# Mutational analysis of a nanobody designed against a TRIM7-like protein

The target is the E3 ubiquitin-protein ligase TRIM7-like from Cryptodira.

Target sequence: WEKWKSQQPVEISSGLEEGIHIFMKKYTILKKTLQKFKDTLSSELEREWANVTLDPDTAHELLTLSEDGKTVSWGGWHVLPHNSKRFNLAPCVLGCEGFISGRHYWEVGDGGDWWAVGVARESVRREEWIRCDPEEGIWALSLHTNQDFAFTCPLTLSWSPKRIRVSLDYEGGQVAFFDANSWASIFTFPPASFAGERIFPFFWVHGDDSQLRLYP

Starting nanobody (VHH), numbered sequentially along the chain: QVQLVETGGGLVQAGGSLRLSCAASGRLSSLSIMAWFRQAPGTEREFVALITLGGSTHYADSVKGRFVISRDNDKNMAYLQMNSLKSEDTAIYYCGAQKKYSPRDPSTEEAYDYWGQGTQVTVSS

Computed backbone of the complex, before any changes:
């Protein structure tokens, strides 16, 4: 044991310098490889970012949409032409573009106390009261300060994230929600089959001081 | 406060018609949904029909095709035209209104902030 320690210093010093050099070279290569991998993933995620705009033809009569289609708010009564696509009872609106394939996400900023966000089937009922229920073709996460909304949209938050990421994986049948700032998972629905039906971004807004903003 | 008063109830023979009226004593233009419910003896109050501020309507299956709901926002009135009346339509009919939008299903009585006192409809065989 003691003889072993006394025999290392000179030759180990030379081999250590070579070993350190080799390690630093491999470490540099690893860092470059990880950075390239990170850049590739970031580029792929940017391609999946949907530019969602709100469809005024689907908007309930008490919703006000901004001209750029990026904001929906409660309030104001609108005299609107009859339209079979319009939600008649529930204060809902759909995104303009529906999806039949691929992976997509968009972000929604909190504006009030009474909202839900998610996705809906094209076949969702328009003329009747709806519930935020996958069996009715709606996968939604809500925030409300009143227990009465829980009868309509039972999947609800006890806190208010500043921005929510809604994620759709069409082939995987997955609808998931994330906190856009922390990247923490909020909720993931059990896998569903969309069966070739078009799936739209879905928004529900009601009550004073309630609005939602789309990002980008 | 909005007060609602129903009129137009009474006795009618089966197959006949009645028109119920609901007068509001407030600013009805701030009300999003008006509805009619009914309650027969020994039963819970049940949904009959509703109409939105924009004129969209929804009916219970038991009255669809026989009853017509309408509203006149300028006169603060809602109406229920009841045709082809049956003995099972015998009930007290109540007018309800929402002050503001409710997050509850508007076919449930919990969705309404204001109620009238009711008007009796009796359908004789």

All structures and binding outcomes here are predictions from a modeled interface, not measurements.

## 1. Methionine in place of Pro106

In the starting design, which is the first reference, Pro106 of CDR3 rests against the target's Trp129. As for binding, the methionine variant is predicted to hold the target far more loosely. It has no reliable bound structure. Proline's ring may both fix the loop's shape and fit against the indole, which a flexible methionine would do poorly.

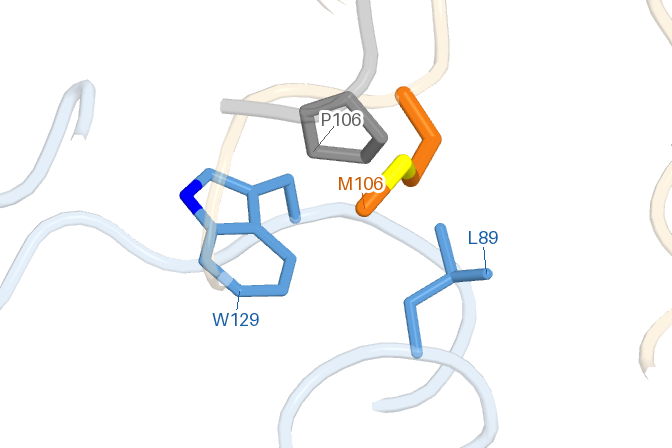
Methionine (orange) in place of Pro106 (gray), with target residues Leu89 and Trp129 in blue. Here and below, any dashes link polar atoms that lie close in one sampled model; the text counts only contacts that most of the models share.

## 2. Leucine in place of Gly54

Gly54 of CDR2 hydrogen-bonds through its backbone to the target's Glu61. If leucine is introduced here, the target is expected to find the binder a looser partner. Leu54 touches Glu61 without the hydrogen bond, while binder Ser32 and Tyr101 gain contacts with target Trp77 and His206, respectively. A nonpolar contact is probably a poor substitute for a bond to a carboxylate.

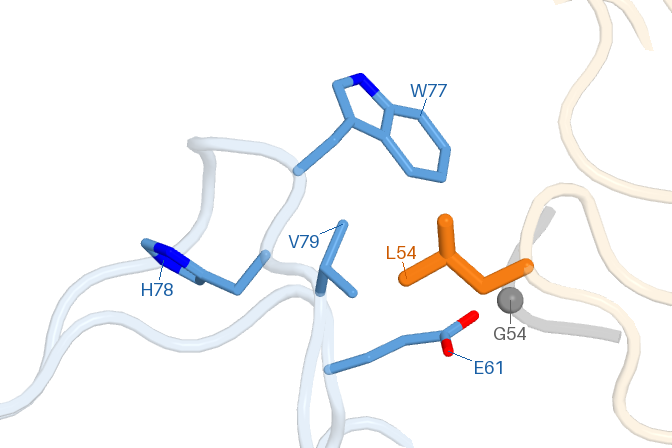
Leucine in place of Gly54, with target Glu61, Trp77, His78 and Val79.

## 3. Valine in place of Tyr101

Tyr101 of CDR3 lies against target Leu62, Trp74 and Pro91 and hydrogen-bonds to the backbone of Leu89. With valine in place, the target is predicted to be engaged about as well as by the reference, which is retained.

Val101 contacts target Trp74 and His206 and forms a backbone hydrogen bond to the latter. Binder Leu50 reaches target Leu89, and Ser56 takes over from Gly54 in bonding to target Glu61. These adjustments may offset the loss of the ring.

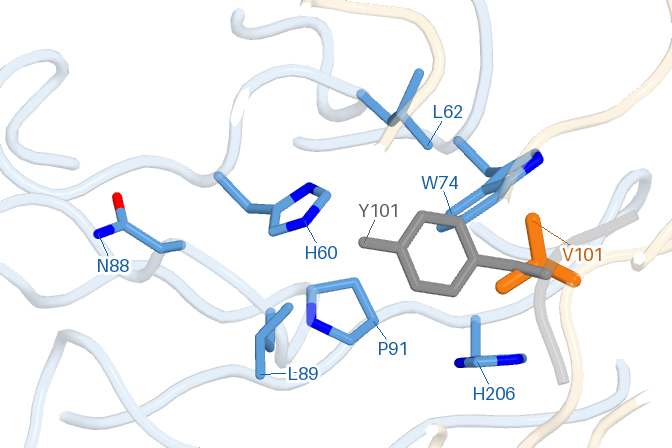
Valine in place of Tyr101, with target Leu62, Trp74, Leu89, Pro91 and His206.

## 4. Histidine in place of Thr52

Thr52 of CDR2 only grazes target Glu61, Asn88 and Leu89. For histidine at this position, the prediction is looser binding. The variant cannot be placed on the target with confidence, perhaps because an imidazole ring needs more room than threonine occupies.

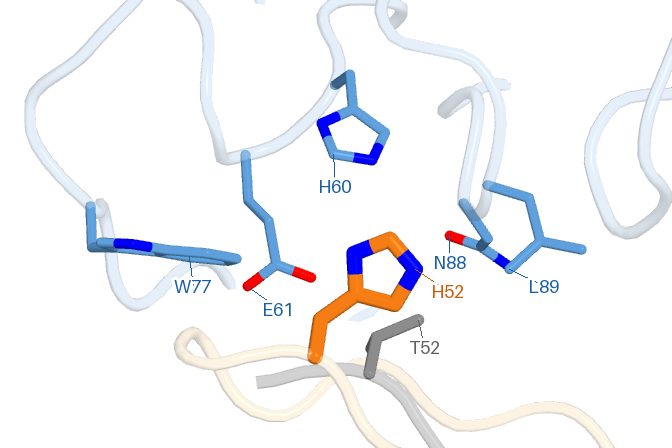
Histidine in place of Thr52, with target Glu61, Asn88 and Leu89.

## 5. Tyrosine in place of Asp105

Asp105 of CDR3 sits against the target's Trp129. If tyrosine is built in, the target is predicted to find the binder a much looser partner. No dependable pose emerges. An aromatic ring could in principle stack on tryptophan, but this part of the loop may need a compact polar residue.

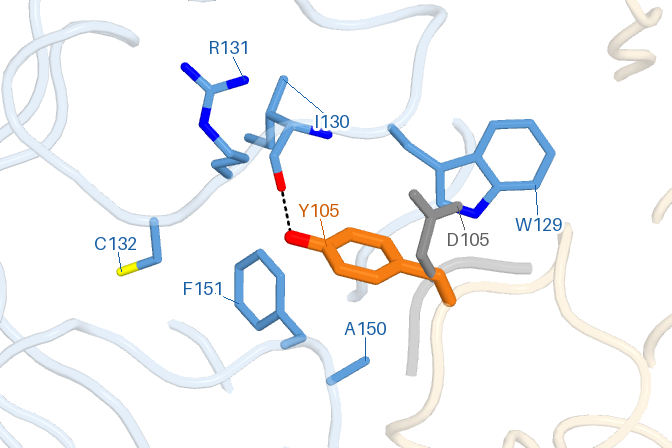
Tyrosine in place of Asp105, with target Trp129, Arg131 and Phe151.

## 6. Arginine in place of Gly54

Gly54 offers target Glu61 a backbone hydrogen bond from CDR2. With arginine in place, modeled engagement of the target is worse than with the reference. Arg54 lies along target Glu61, Leu62, Gly76 and Trp77 and bonds to the Gly76 backbone, but forms no salt bridge. Like leucine, it loses the bond to Glu61, suggesting that this bond depends on a backbone geometry that glycine adopts most easily.

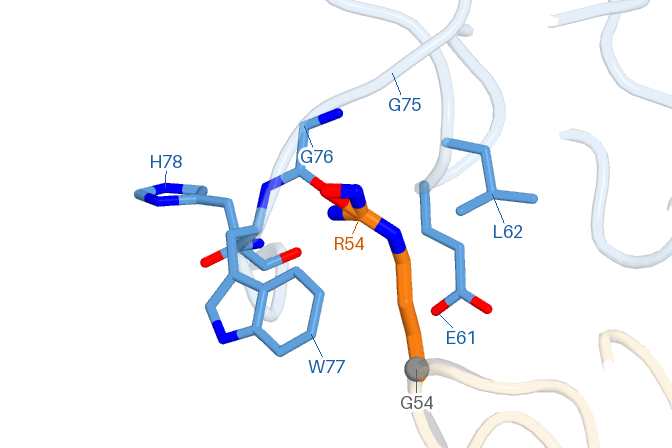
Arginine in place of Gly54, with the old binder laid onto the new pose near target Glu61, Leu62, Gly76 and Trp77.

## 7. Glutamate in place of Leu31

Leu31 of CDR1 makes no lasting contact with the target. As for glutamate here, the variant is predicted to bind more tightly, and it becomes the reference. Glu31 lies against target Leu62 and Trp74 and hydrogen-bonds to the tryptophan. Its methylene groups can supply packing while its carboxylate accepts a bond from the indole NH, which apparently outweighs repulsion from the target's nearby Asp208.

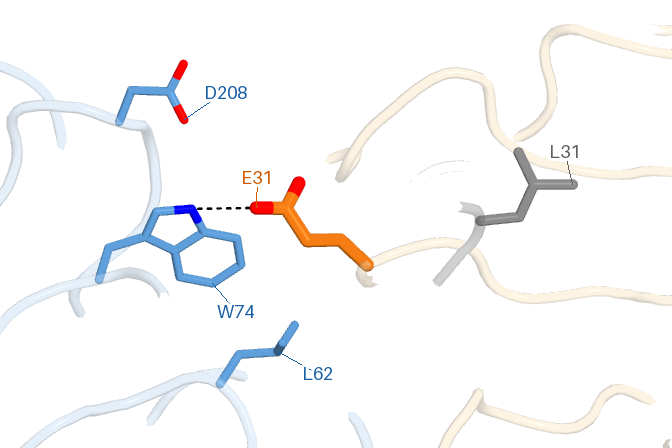
Glutamate in place of Leu31, with the old binder laid onto the new pose near target Leu62, Trp74 and Asp208.

## 8. Leucine in place of Arg104

Arg104 of CDR3 contacts target Asp148 and Phe151 and forms a salt bridge with the aspartate. If leucine is substituted, the target is expected to find the binder a looser partner. Leu104 touches only Asp148, although binder Tyr101 regains a hydrogen bond to the target's Leu89 backbone. Loss of the charge pair and of arginine's reach is the likely cost.

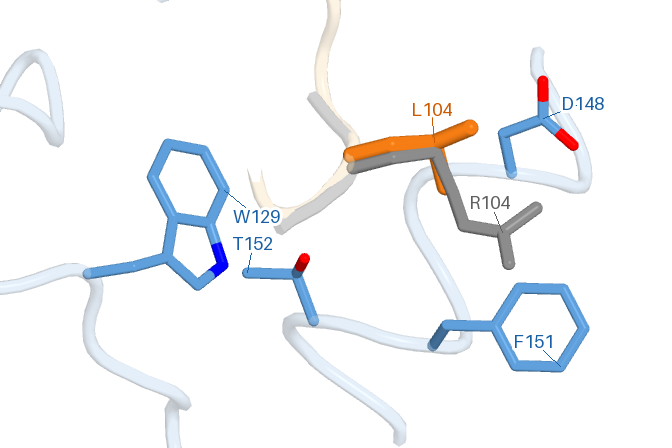
Leucine in place of Arg104, with target Trp129, Asp148, Phe151 and Thr152.

## 9. Phenylalanine in place of Glu31

Glu31 links CDR1 to target Leu62 and Trp74. With phenylalanine in place, predicted engagement is far worse than with the reference. Phe31 finds no stable contact, just as leucine found none, so hydrophobic bulk alone seems unable to hold this position against the target.

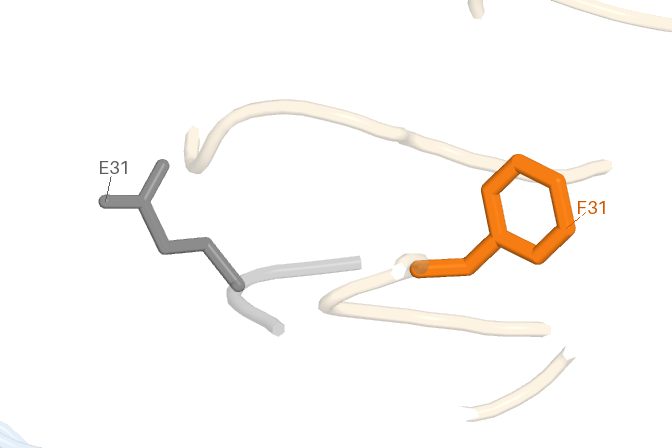
Phenylalanine in place of Glu31, with the old binder laid onto the new pose and no target residue close enough to draw.

## 10. Valine in place of Asp105

In the reference, Asp105 still adjoins target Trp129. For valine at this CDR3 position, the computed result is far looser binding. Its placement on the target is uncertain. Since valine and tyrosine both fare badly, size alone is an unlikely explanation, and aspartate's polar group may help to shape the loop.

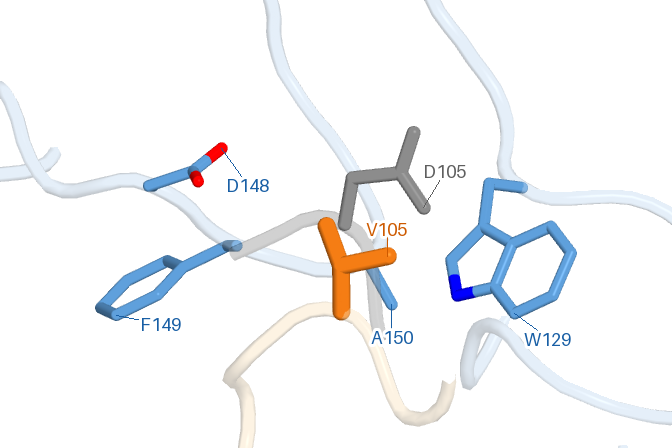
Valine in place of Asp105, with target Trp129, Asp148, Phe149 and Ala150.

## 11. Leucine in place of Pro103

Pro103 of CDR3 nestles among target Asp148, Phe149 and His206, and its backbone hydrogen-bonds to Thr152. If leucine is engineered in, the binder is predicted to be a looser partner for the target. Leu103 keeps Asp148 and His206 and reaches target Trp114 and Asn146, but loses Phe149 and the Thr152 bond. Binder Tyr101 adds contacts with target Leu62 and Leu89. Proline's rigidity probably aligns the backbone for the lost bond.

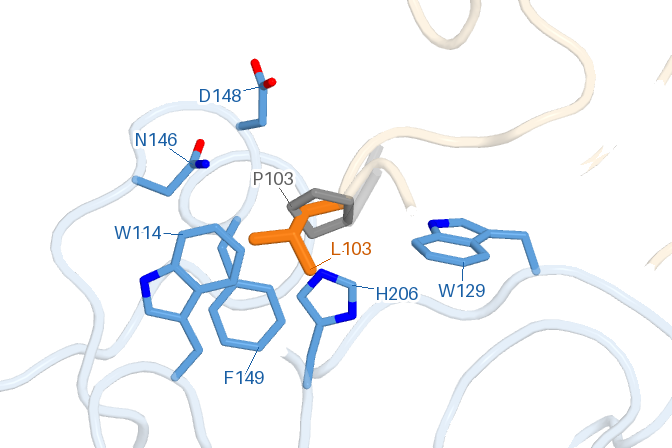
Leucine in place of Pro103, with target Trp114, Asn146, Asp148, Phe149 and His206.

## 12. Aspartate in place of Pro106

Pro106 presents its ring from CDR3 to target Trp129. With aspartate in place, the target is predicted to be engaged far worse than by the reference. As with methionine, no trustworthy complex is obtained. Similar losses with a charged and a nonpolar residue point to a need for proline's shape.

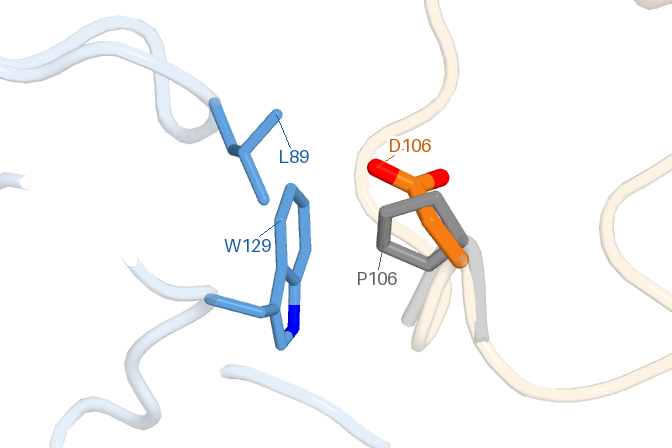
Aspartate in place of Pro106, with the variant laid onto the earlier pose near target Leu89 and Trp129.

## 13. Leucine in place of Ser56

Ser56 of CDR2 touches target Asn88. As for leucine here, the variant is expected to bind more loosely. Leu56 touches the same residue, so the contacts do not explain the difference.

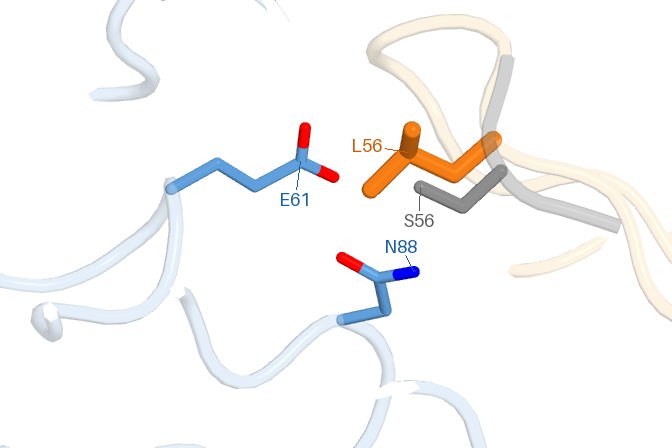
Leucine in place of Ser56, with target Glu61 and Asn88.

## 14. Phenylalanine in place of Tyr101

In the current reference, Tyr101 contacts target Trp74, Pro91 and His206, with no hydrogen bond to Leu89. If phenylalanine is introduced, the target is predicted to find the binder a tighter partner, and the mutation joins Glu31 in the reference.

Phe101 keeps those contacts and adds target Trp129. Removing the hydroxyl may let the ring settle better into this largely aromatic site. The neutral result with valine also suggests that the hydroxyl is dispensable.

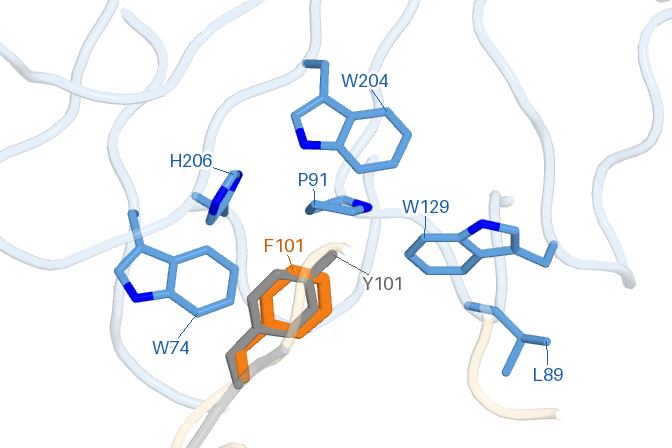
Phenylalanine in place of Tyr101, with target Trp74, Pro91, Trp129, Trp204 and His206.

## 15. Methionine in place of Ser30, glycine in place of Leu53 and tyrosine in place of His58

Ser30 of CDR1 brushes target Leu62, while Leu53 and His58 of CDR2 rest on target Trp77 and Glu128, respectively. With all three mutations in place, modeled engagement is better than with the reference, and all are carried forward.

Met30 now covers target Trp77, and Gly53 only skims target Glu61. Tyr58 contacts target Leu89 and Glu128 and hydrogen-bonds to the glutamate, plausibly through its longer reach. Binder Leu50 also meets Leu89, and binder Thr52 bonds to Glu61. The gain cannot be assigned to any single mutation.

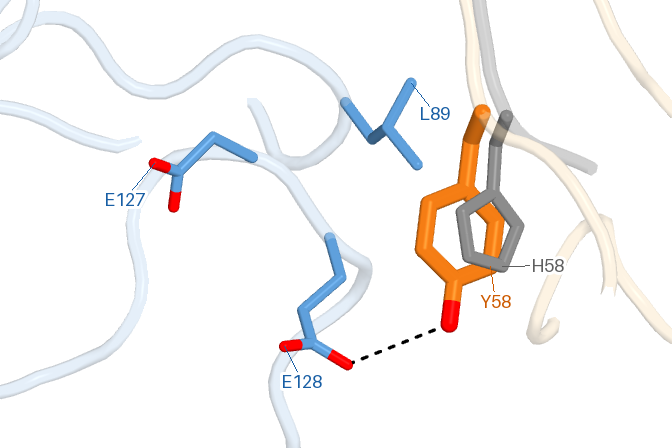
Tyrosine in place of His58, with target Leu89, Glu127 and Glu128.

## 16. Asparagine in place of Ser56, glycine in place of Arg104 and glutamine in place of Asp105

Ser56 touches target Asn88, Arg104 engages target Asp148 and Phe151, and Asp105 adjoins target Trp129. For this combination, the prediction is looser binding, and the reference stands.

Asn56 keeps its contact and adds a hydrogen bond to target Glu61. Gln105 stays on Trp129, consistent with a polar preference there, while Gly104 retains only faint contacts. The lost salt bridge is a plausible cause, as with Leu104, although the mutations are not separated.

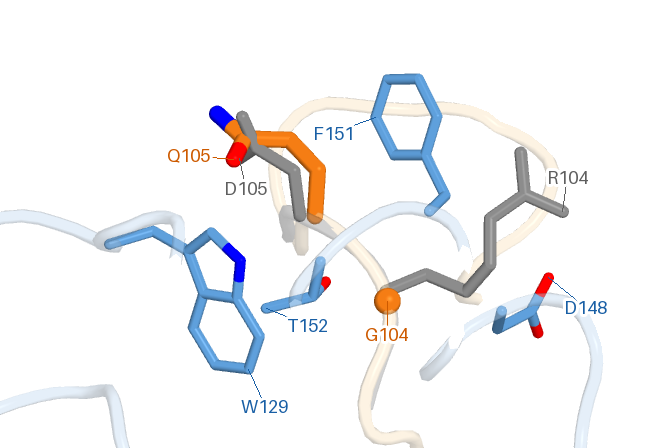
Glycine in place of Arg104 and glutamine in place of Asp105, with target Trp129, Asp148, Phe151 and Thr152.

## Final design and target preferences

The best design is variant 15, which carries Met30, Glu31, Gly53, Tyr58 and Phe101. It has a confidently modeled interface and is predicted to bind far better than the starting nanobody.

Final sequence: QVQLVETGGGLVQAGGSLRLSCAASGRLSMESIMAWFRQAPGTEREFVALITGGGSTYYADSVKGRFVISRDNDKNMAYLQMNSLKSEDTAIYYCGAQKKFSPRDPSTEEAYDYWGQGTQVTVSS

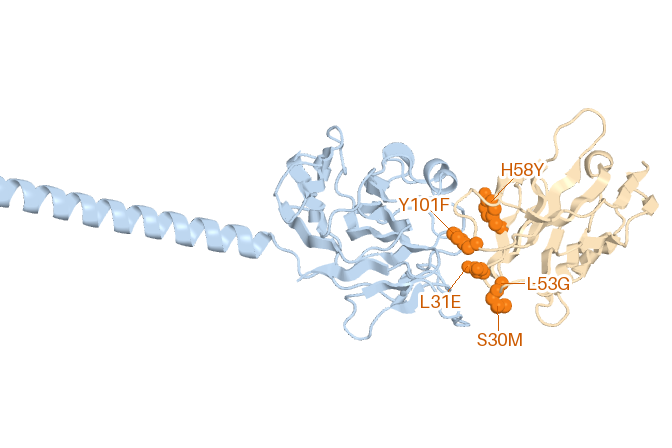
The final complex, with the target in pale blue, the binder in pale orange and side chains that differ from the start as orange spheres.

In CDR3, the predictions favor phenylalanine at 101 among the target's aromatic rings, prolines at 103 and 106, arginine at 104 paired with target Asp148, and aspartate at 105 beside target Trp129. In CDR1 they favor glutamate at 31 against target Leu62 and Trp74. In CDR2 they favor the small Thr52, Gly54 and Ser56 near target Glu61 and Asn88. Binder Met30, Gly53 and Tyr58 are supported only as a set.

The changes to avoid most are replacing Pro106 and putting hydrophobic or aromatic side chains at binder positions 31 or 105. Added bulk at 52, 54 or 56, leucine at 103 and loss of the charge at 104 also weaken predicted binding, even where new contacts appear.